The target is an SRPBCC family protein from Actinomycetota.

Target sequence: MGPISLDIGIDAPREAVFDRICDLSRRESWTDHFVSDLRLERMEPSGRGAAARFRVDAPGGVQFAETVIDVAERPSTISERGRGGRSDRVGIRTNWELRGGEGSLTEVTLTFWTEPGSFLDRVRDVRAGGWWKRRWRRALQRLRDEIESGDEQGEPVRVGGGDRRPTGFSQ

The binder is an antibody Fv, with this starting sequence: VH: EVQLVESGGGLVQPGGSLRLSCAASGLTLKYLTMSWVRQAPGKGLEWVSVFDGDGDETNADSVKGRFTISRDNSKNTLYLQMNSLRAEDTAVYYCARLTRRFGLPVWGQGTTVTVSS VL: DIQMTQSPSSLSASVGDRVTITCRASQSIGNNLNWYQQKPGKAPKLLIYAASNLESGVPSRFSGSGSGTDFTLTISSLQPEDFAIYYCQELNSKTFVTTFGPGTKVDIK

In silico complex, binder last:
Amino acid sequence: MGPISLDIGIDAPREAVFDRICDLSRRESWTDHFVSDLRLERMEPSGRGAAARFRVDAPGGVQFAETVIDVAERPSTISERGRGGRSDRVGIRTNWELRGGEGSLTEVTLTFWTEPGSFLDRVRDVRAGGWWKRRWRRALQRLRDEIESGDEQGEPVRVGGGDRRPTGFSQ
Amino acid sequence: EVQLVESGGGLVQPGGSLRLSCAASGLTLKYLTMSWVRQAPGKGLEWVSVFDGDGDETNADSVKGRFTISRDNSKNTLYLQMNSLRAEDTAVYYCARLTRRFGLPVWGQGTTVTVSS
Amino acid sequence: DIQMTQSPSSLSASVGDRVTITCRASQSIGNNLNWYQQKPGKAPKLLIYAASNLESGVPSRFSGSGSGTDFTLTISSLQPEDFAIYYCQELNSKTFVTTFGPGTKVDIK
Repeated sequence: MGPISLDIGIDAPREAVFDRICDLSRRESWTDHFVSDLRLERMEPSGRGAAARFRVDAPGGVQFAETVIDVAERPSTISERGRGGRSDRVGIRTNWELRGGEGSLTEVTLTFWTEPGSFLDRVRDVRAGGWWKRRWRRALQRLRDEIESGDEQGEPVRVGGGDRRPTGFSQ
Repeated sequence: EVQLVESGGGLVQPGGSLRLSCAASGLTLKYLTMSWVRQAPGKGLEWVSVFDGDGDETNADSVKGRFTISRDNSKNTLYLQMNSLRAEDTAVYYCARLTRRFGLPVWGQGTTVTVSS
Repeated sequence: DIQMTQSPSSLSASVGDRVTITCRASQSIGNNLNWYQQKPGKAPKLLIYAASNLESGVPSRFSGSGSGTDFTLTISSLQPEDFAIYYCQELNSKTFVTTFGPGTKVDIK
């Protein structure tokens, strides 16, 4: 799927918006209309190296995905790399750019795309672009509403456990 | 410095039309929620219309179907198009910044609309 | 939707008096209530947001209290510049639909 780009304005300082986006433990509350079972894969939930895995209820059935924050340049840039789909063949890229506007407004640009690994993945990917755009548009609105109102949303994020991978507990 | 400056008020006959403008400086209106609030002579404040950060319009029942709120981002200006004006629309019209957390922290000075034969 | 009332509609007071204004909503609004001051010929000015929080630059003699349906604005020691009309406002933070109270005029005695 080629890149989709979405813009939103949030009435909060860039640092507050950055810290909210960059904290994967708080990601599910504004994305749970299409993301579920989000679990941290690292002890530190935020910043460069933070990682999570989750389910996505995408067209064509439930998919599993993971993301890692590979760039976190506070307060302006967050980049995520991920994989998902069948046998983790689909690359997932998410980029966040934050710019300061007048009157303490933050302008957020989300750029999102997927990198399919097979022809069948490409066929499904063509139909998914509008689906992803609508879900991310709704997610940006929910993020804005949560930040601007101060409301806490969603349930506490479970830390990944019981497998051979590192598990994060706050200690 | 943040300023909102209303203009376009005046005297108009019943059934007429008028367009109010609200020019913003020190505040970029794109993505912001903006509102119009009016006050009839000797009366209280009445909410009229809101244009939210998603570009969606919501109007009070008293003006629904007659008034339209809009924004021109290139001019950094909010508008209120008022049609089918009635005597009870006579008021000072304020443009204001609307926020979820702080209500209406920024107001313009107001512009006066008089609907009279 | 929501009906707002204020009590009293007007009052007369002397400099130094403690002044209390009440606002009532027809149904519970949690703490989604704001207070404004308006002087003649001027735009309203935000005093209190979320029922009890003082806006930046507002003197500490102003305070707000209440939740649900009943709210109070208090001026602990009235000053000459406080003679004005005071409005409460409920605001639905999700829909931005809002209603002002009818106002309370505070006059010099």

The site spans target strand residues Asp7, Ile8, Gly9, Glu102, Leu105 and Glu107, loop residues Asp11 and Gly103, and helical residues Gln141, Arg144, Asp145, Glu148 and Ser149. Antibody residues are marked VH or VL, and numbering runs sequentially along each chain. The structures are computed, so every effect on binding is a prediction rather than a measurement.

## Mutant 1: VH Leu29

VH Leu29, in CDR-H1, makes no lasting contact with the target. What does VH Leu29 to Phe do?

Result: Predicted binding is essentially unchanged, and the starting design stays. VH Tyr31 gains a contact with target Leu105, but the new ring finds no steady partner, which probably explains why its bulk matters little.

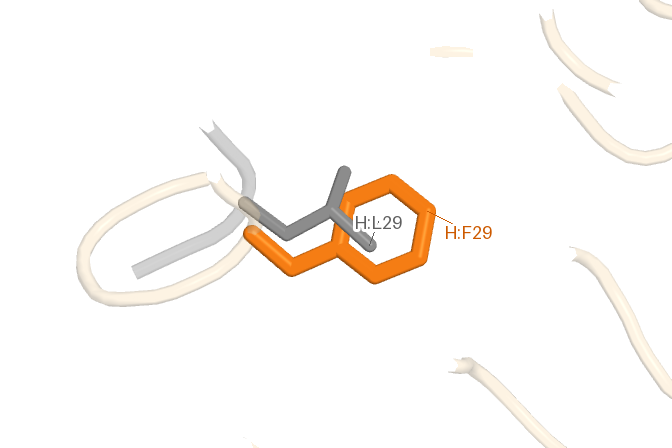
VH Leu29 to Phe, with the old side chain gray and the new one orange; target residues, blue in close-ups, are too distant to appear here. The close-ups each come from a single predicted structure, whose polar contacts are dashed; the text follows the consensus of the predictions, so the two can differ.

## Mutant 2: VH Gly26

VH Gly26, in CDR-H1, grazes target Glu102 and Gly103. How does VH Gly26 to Thr fare?

Result: The mutant is expected to be a weaker binder and is dropped. The model cannot place it reliably on the target. Threonine branches close to the backbone, which may suit this part of the loop poorly.

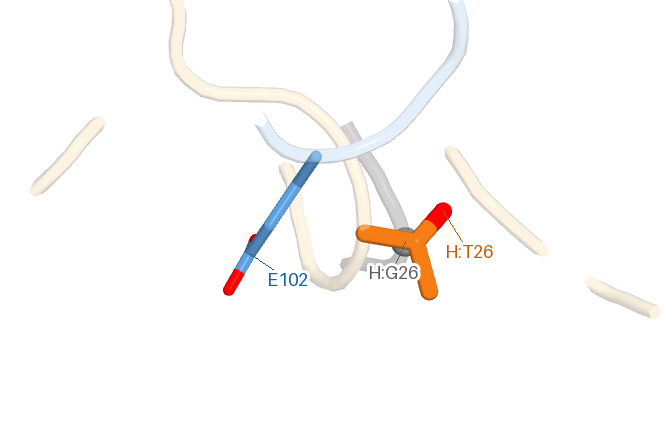
VH Gly26 to Thr, beside target Glu102.

## Mutant 3: VH Thr58

What follows from VH Thr58 to Tyr, at a CDR-H2 position with no stable target contact?

Result: The substitution is predicted to be very damaging and is not kept. No dependable binding arrangement emerges, and the original contacts do not explain why.

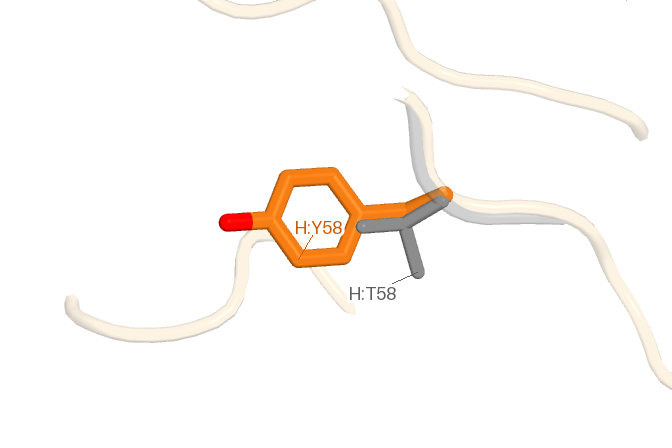
VH Thr58 to Tyr, overlaid on the earlier design's pose, with no target residue near enough to show.

## Mutant 4: VH Thr99 and Phe102

In CDR-H3, VH Thr99 brushes target Asp11, while VH Phe102 has no steady partner on the target. What happens with VH Thr99 to Ser and VH Phe102 to His together?

Result: Predicted binding is improved, making this the best design so far. VH Ser99 hydrogen-bonds to target Asp11, VH His102 remains unengaged, and VH Tyr31 gains contact with target Leu105. The new hydrogen bond may help, but neither substitution can be credited alone.

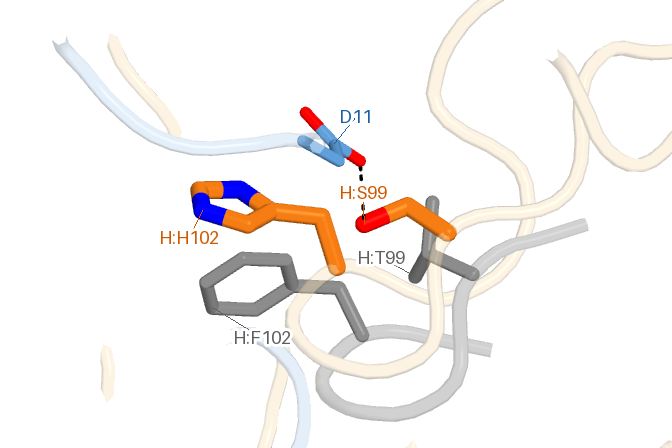
VH Thr99 to Ser and VH Phe102 to His, with target Asp11.

## Mutant 5: VH Gly53

VH Gly53, in CDR-H2, lies just within reach of target Arg144. What is the effect of VH Gly53 to Val?

Result: This mutant is far less likely to bind, by the model, and is set aside. Its placement on the target is uncertain. A branched side chain may crowd the spot where neighboring VH Asp54 meets target Arg144, or strain the loop.

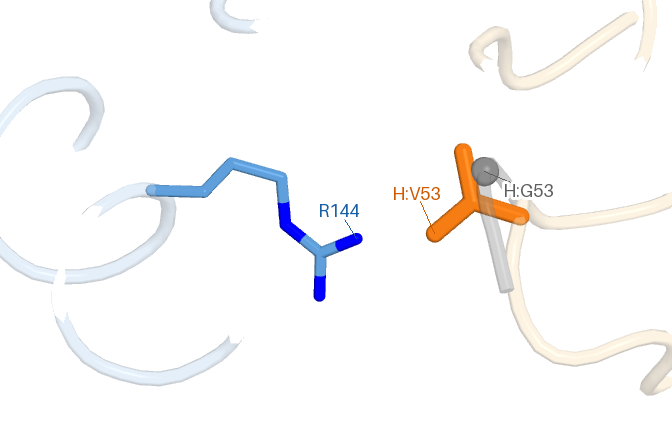
VH Gly53 to Val, near target Arg144.

## Mutant 6: VH Leu104

VH Leu104, in CDR-H3, does not consistently touch the target. What comes of VH Leu104 to Met?

Result: The change is predicted to be tolerated, with no clear gain, so leucine stays. Methionine also makes no steady contact. The backbone hydrogen bond from VH Leu27 to target Glu102 disappears, apparently at little cost.

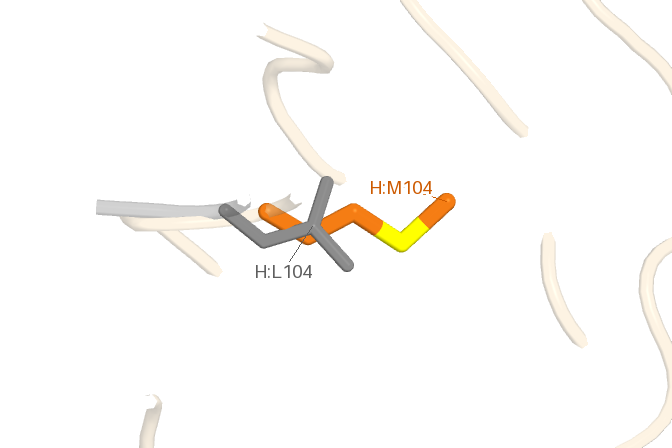
VH Leu104 to Met, with no target residue close enough to draw.

## Mutant 7: VH Asp54

VH Asp54, in CDR-H2, rests against target Gln141, hydrogen-bonds to it and forms a salt bridge with target Arg144. How does VH Asp54 to Trp compare?

Result: It is strongly disfavored by the calculation and is discarded. No reliable complex is found. Tryptophan cannot supply the negative charge for the salt bridge, and its large ring probably fits this polar spot poorly.

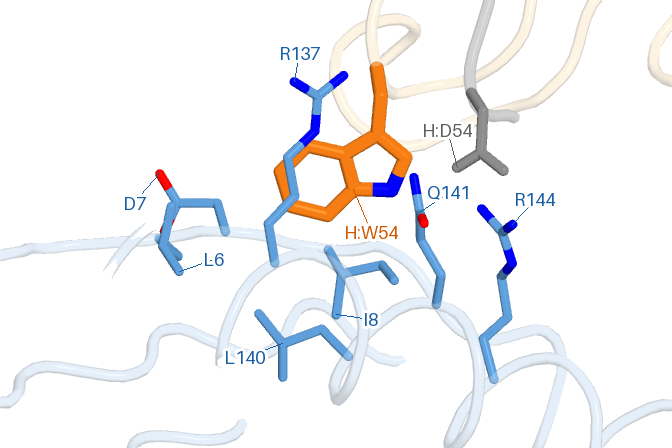
VH Asp54 to Trp, among target residues including Asp7, Ile8, Gln141 and Arg144.

## Mutant 8: VH Ser99

The hydroxyl-bearing VH Ser99 hydrogen-bonds to target Asp11. What does VH Ser99 to Phe do?

Result: Predicted binding is reduced, and serine stays. The ring lies against target Asp11 without a hydrogen bond, and VH Arg97 loses its bond to the backbone of target Gly103. A nonpolar ring is probably a poor partner for a carboxylate.

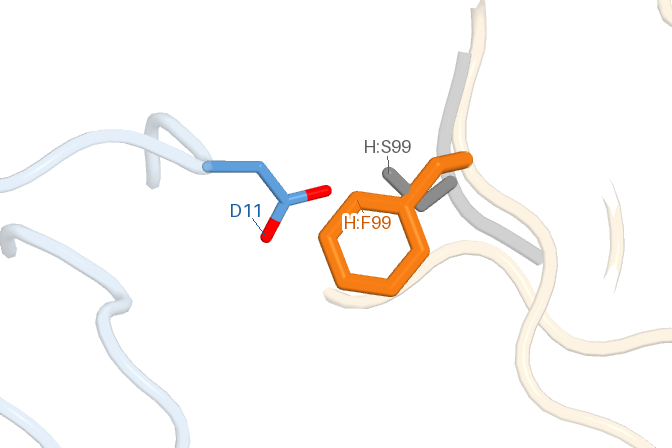
VH Ser99 to Phe, beside target Asp11.

## Mutant 9: VH Gly53

VH Gly53 makes only glancing contact with target Arg144. What about VH Gly53 to Ala?

Result: The mutant is expected to be a stronger binder and becomes the best design so far. Alanine still only grazes target Arg144, but target Asp7 gains a salt bridge with VH Lys30 and a hydrogen bond with VH Tyr31. A methyl group may steady the loop while fitting where valine does not.

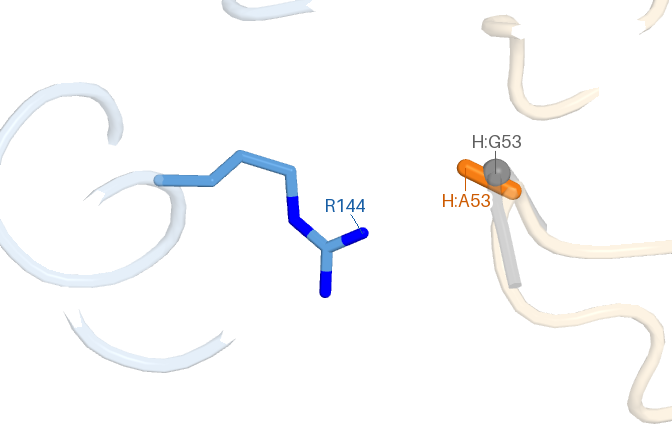
VH Gly53 to Ala, near target Arg144.

## Mutant 10: VH Ser99

VH Ser99 offers target Asp11 an uncharged hydrogen-bond partner. How does VH Ser99 to Arg fare?

Result: The substitution is predicted to be advantageous and joins the best design so far. Arginine forms a salt bridge with target Asp11. Its positive charge likely suits that carboxylate better than a hydroxyl does.

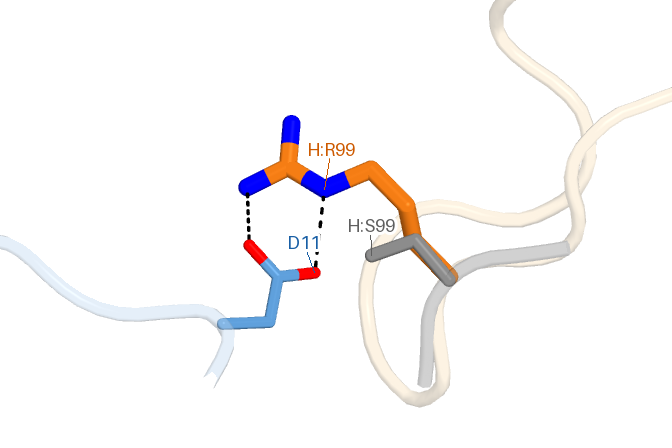
VH Ser99 to Arg, beside target Asp11.

## Mutant 11: VH Arg99

VH Arg99 now pairs its charge with target Asp11. What follows from VH Arg99 to Asn?

Result: Predicted binding is sharply reduced, so arginine stays. Asparagine makes a hydrogen bond to target Asp11 in place of the salt bridge, and VH Thr28 loses its backbone hydrogen bond to target Glu102. Polarity alone seems unable to replace the charge.

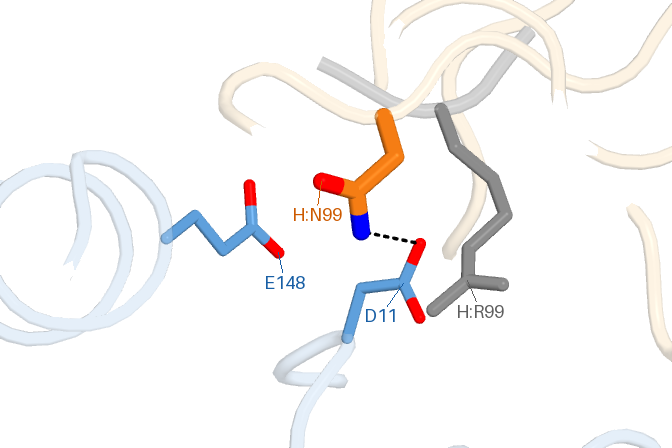
VH Arg99 to Asn, with target Asp11 and Glu148.

## Mutant 12: VH Arg100

VH Arg100, in CDR-H3, lies along target Asp145, Glu148 and Ser149, forming salt bridges with the acidic pair while close to the like charge of target Arg144. What happens with VH Arg100 to His?

Result: The mutant is expected to be a much weaker binder and is dropped. Histidine keeps only the contact with target Ser149. VH Thr28 also loses its hydrogen bonds to target Glu102, and VH Leu32 leaves target Leu105. For this shorter, mostly neutral side chain, the lost salt bridges probably outweigh any relief from repulsion.

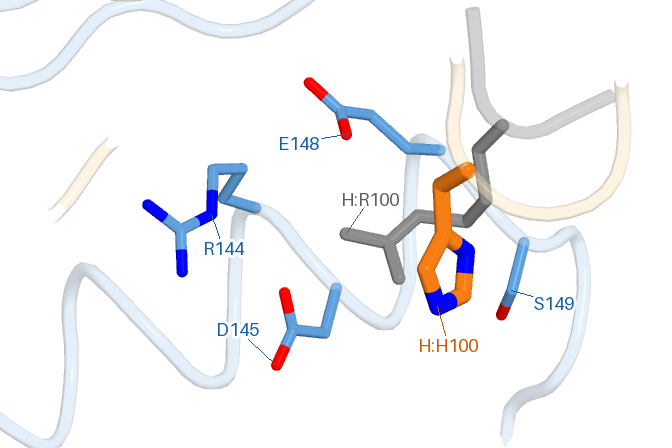
VH Arg100 to His, with target Arg144, Asp145, Glu148 and Ser149.

## Mutant 13: VH Gly26

VH Gly26 lightly touches target Glu102 and Gly103. What is the effect of VH Gly26 to Gln?

Result: Predicted binding is about the same, and glycine is retained. Glutamine just skims target Glu102. Unlike threonine, it is unbranched near the backbone, which may let the loop accommodate it.

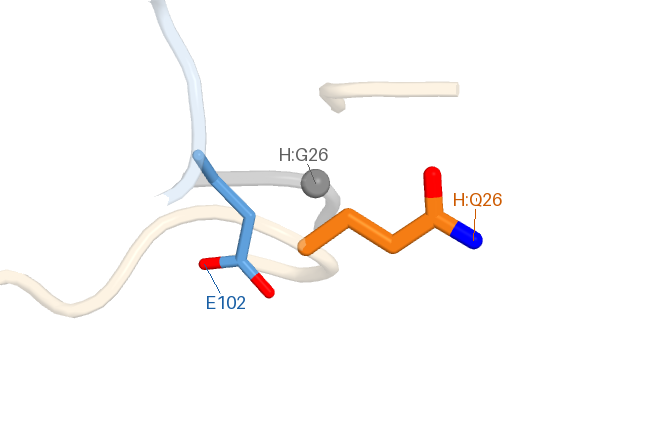
VH Gly26 to Gln, beside target Glu102.

## Mutant 14: VH Ala53 and Asp54

VH Ala53 brushes target Arg144, while VH Asp54 bonds with target Gln141 and Arg144. What comes of combining VH Ala53 to Gly with VH Asp54 to Ser?

Result: The pair is strongly disfavored by the calculation, and neither is kept. VH Gly53 still brushes target Arg144. VH Ser54 hydrogen-bonds to that arginine, but the salt bridge and the contacts with target Gln141 are gone. Lost charge may contribute, though this mutant cannot separate the substitutions.

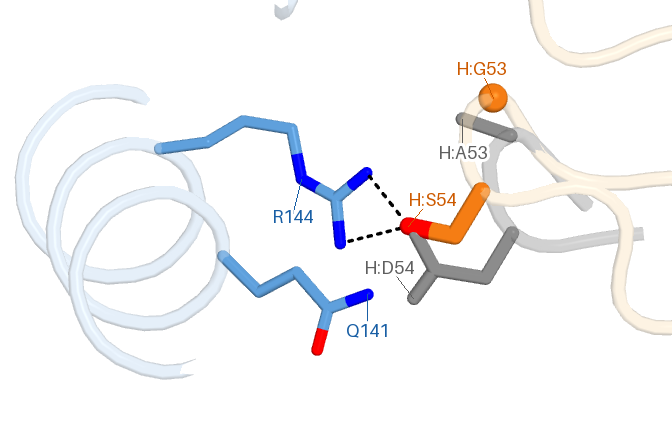
VH Ala53 to Gly and VH Asp54 to Ser, with target Gln141 and Arg144.

## Mutant 15: VH Tyr31 and Asp54

VH Tyr31, in CDR-H1, covers target Asp7, Ile8, Gly9, Leu105 and Glu107, and VH Asp54 engages target Gln141 and Arg144. How do VH Tyr31 to Leu and VH Asp54 to Arg fare together?

Result: By the model, this mutant is far less likely to bind, and it is discarded. The antibody sits differently: VH Leu31 meets target Pro13 and Ala16, while VH Arg54 touches target Ser104 and hydrogen-bonds to the backbone of target Gly103 and Leu105. Losing the ring and facing target Arg144 with a positive charge could both unsettle the earlier arrangement.

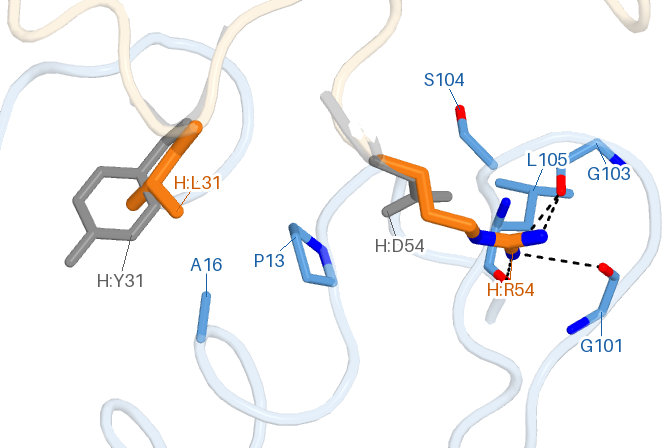
VH Tyr31 to Leu and VH Asp54 to Arg, with the old binder overlaid on the new pose near target Pro13, Ala16, Gly103, Ser104 and Leu105.

## Mutant 16: VH Asp54

VH Asp54 has a hydrogen bond to target Gln141 and a salt bridge to target Arg144. What does VH Asp54 to Ser do alone?

Result: It is predicted to be very damaging, so aspartate stays. Serine makes only a hydrogen bond to target Arg144, and VH Thr28 loses a hydrogen bond to target Glu102. The large loss occurs even with VH Ala53 present, suggesting that the carboxylate itself matters.

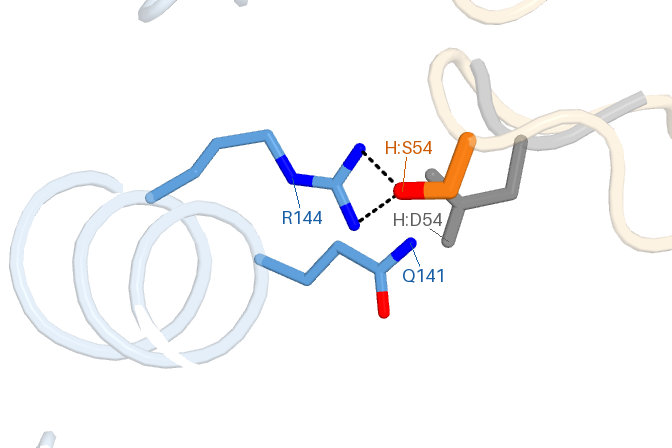
VH Asp54 to Ser, with target Gln141 and Arg144.

## Mutant 17: VH Leu27 and Tyr31

In CDR-H1, the backbone of VH Leu27 hydrogen-bonds to target Glu102, and VH Tyr31 lies across the target's strands. What happens with VH Leu27 to Asn plus VH Tyr31 to Leu?

Result: Predicted binding is reduced, and the pair is dropped. VH Asn27 has no steady contact, and VH Leu31 keeps target Ile8, Gly9 and Glu107 but misses Asp7 and Leu105. Hydrogen bonds from VH Thr28 to target Glu102 and from VH Arg97 to target Gly103 also vanish. A shifted loop, a smaller contact surface or both may be responsible.

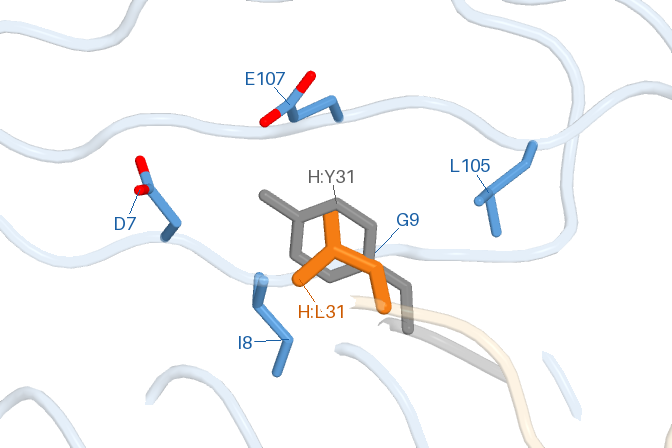
VH Tyr31 to Leu, with target Asp7, Ile8, Gly9, Leu105 and Glu107.

## What does this target want from a binder?

The best design overall is mutant 10, which is expected to be a much stronger binder than the start. It carries VH Gly53 to Ala, VH Thr99 to Arg (by way of Ser) and VH Phe102 to His, with VL unchanged.

Final sequence: VH: EVQLVESGGGLVQPGGSLRLSCAASGLTLKYLTMSWVRQAPGKGLEWVSVFDADGDETNADSVKGRFTISRDNSKNTLYLQMNSLRAEDTAVYYCARLRRRHGLPVWGQGTTVTVSS VL: DIQMTQSPSSLSASVGDRVTITCRASQSIGNNLNWYQQKPGKAPKLLIYAASNLESGVPSRFSGSGSGTDFTLTISSLQPEDFAIYYCQELNSKTFVTTFGPGTKVDIK

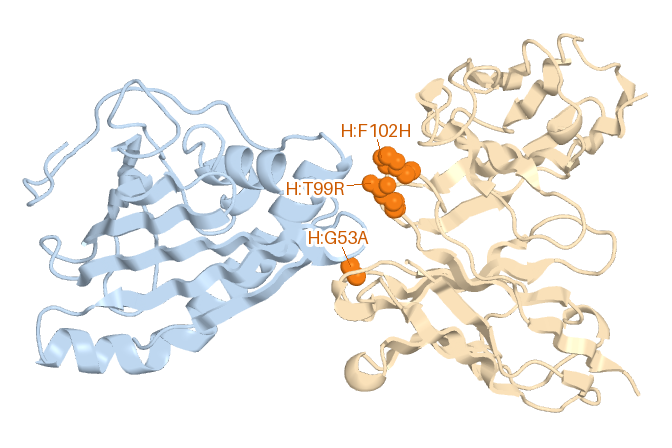
The final complex, with the target pale blue, the binder pale orange and the side chains that differ from the start as orange spheres.

The final interface is modeled with confidence and runs through VH. The predictions favor complementary charges: aspartate at VH 54 for target Gln141 and Arg144, arginine at VH 99 alongside VH Arg97 for target Asp11, and arginine at VH 100 for target Asp145 and Glu148. They also favor alanine over glycine or valine at VH 53, although the bonds to target Asp7 that arrive with it do not persist in the final model.

In CDR-H1, the favored design keeps aromatic VH Tyr31 across the strands, VH Leu32 against target Leu105, and hydrogen bonds from VH Leu27 and Thr28 to target Glu102. None of these residues is tested alone, nor is VH His102.

The predictions argue against removing the charges at VH 54, 99 or 100, against side chains that branch near the backbone at VH 26 or 53, and against tyrosine at VH 58.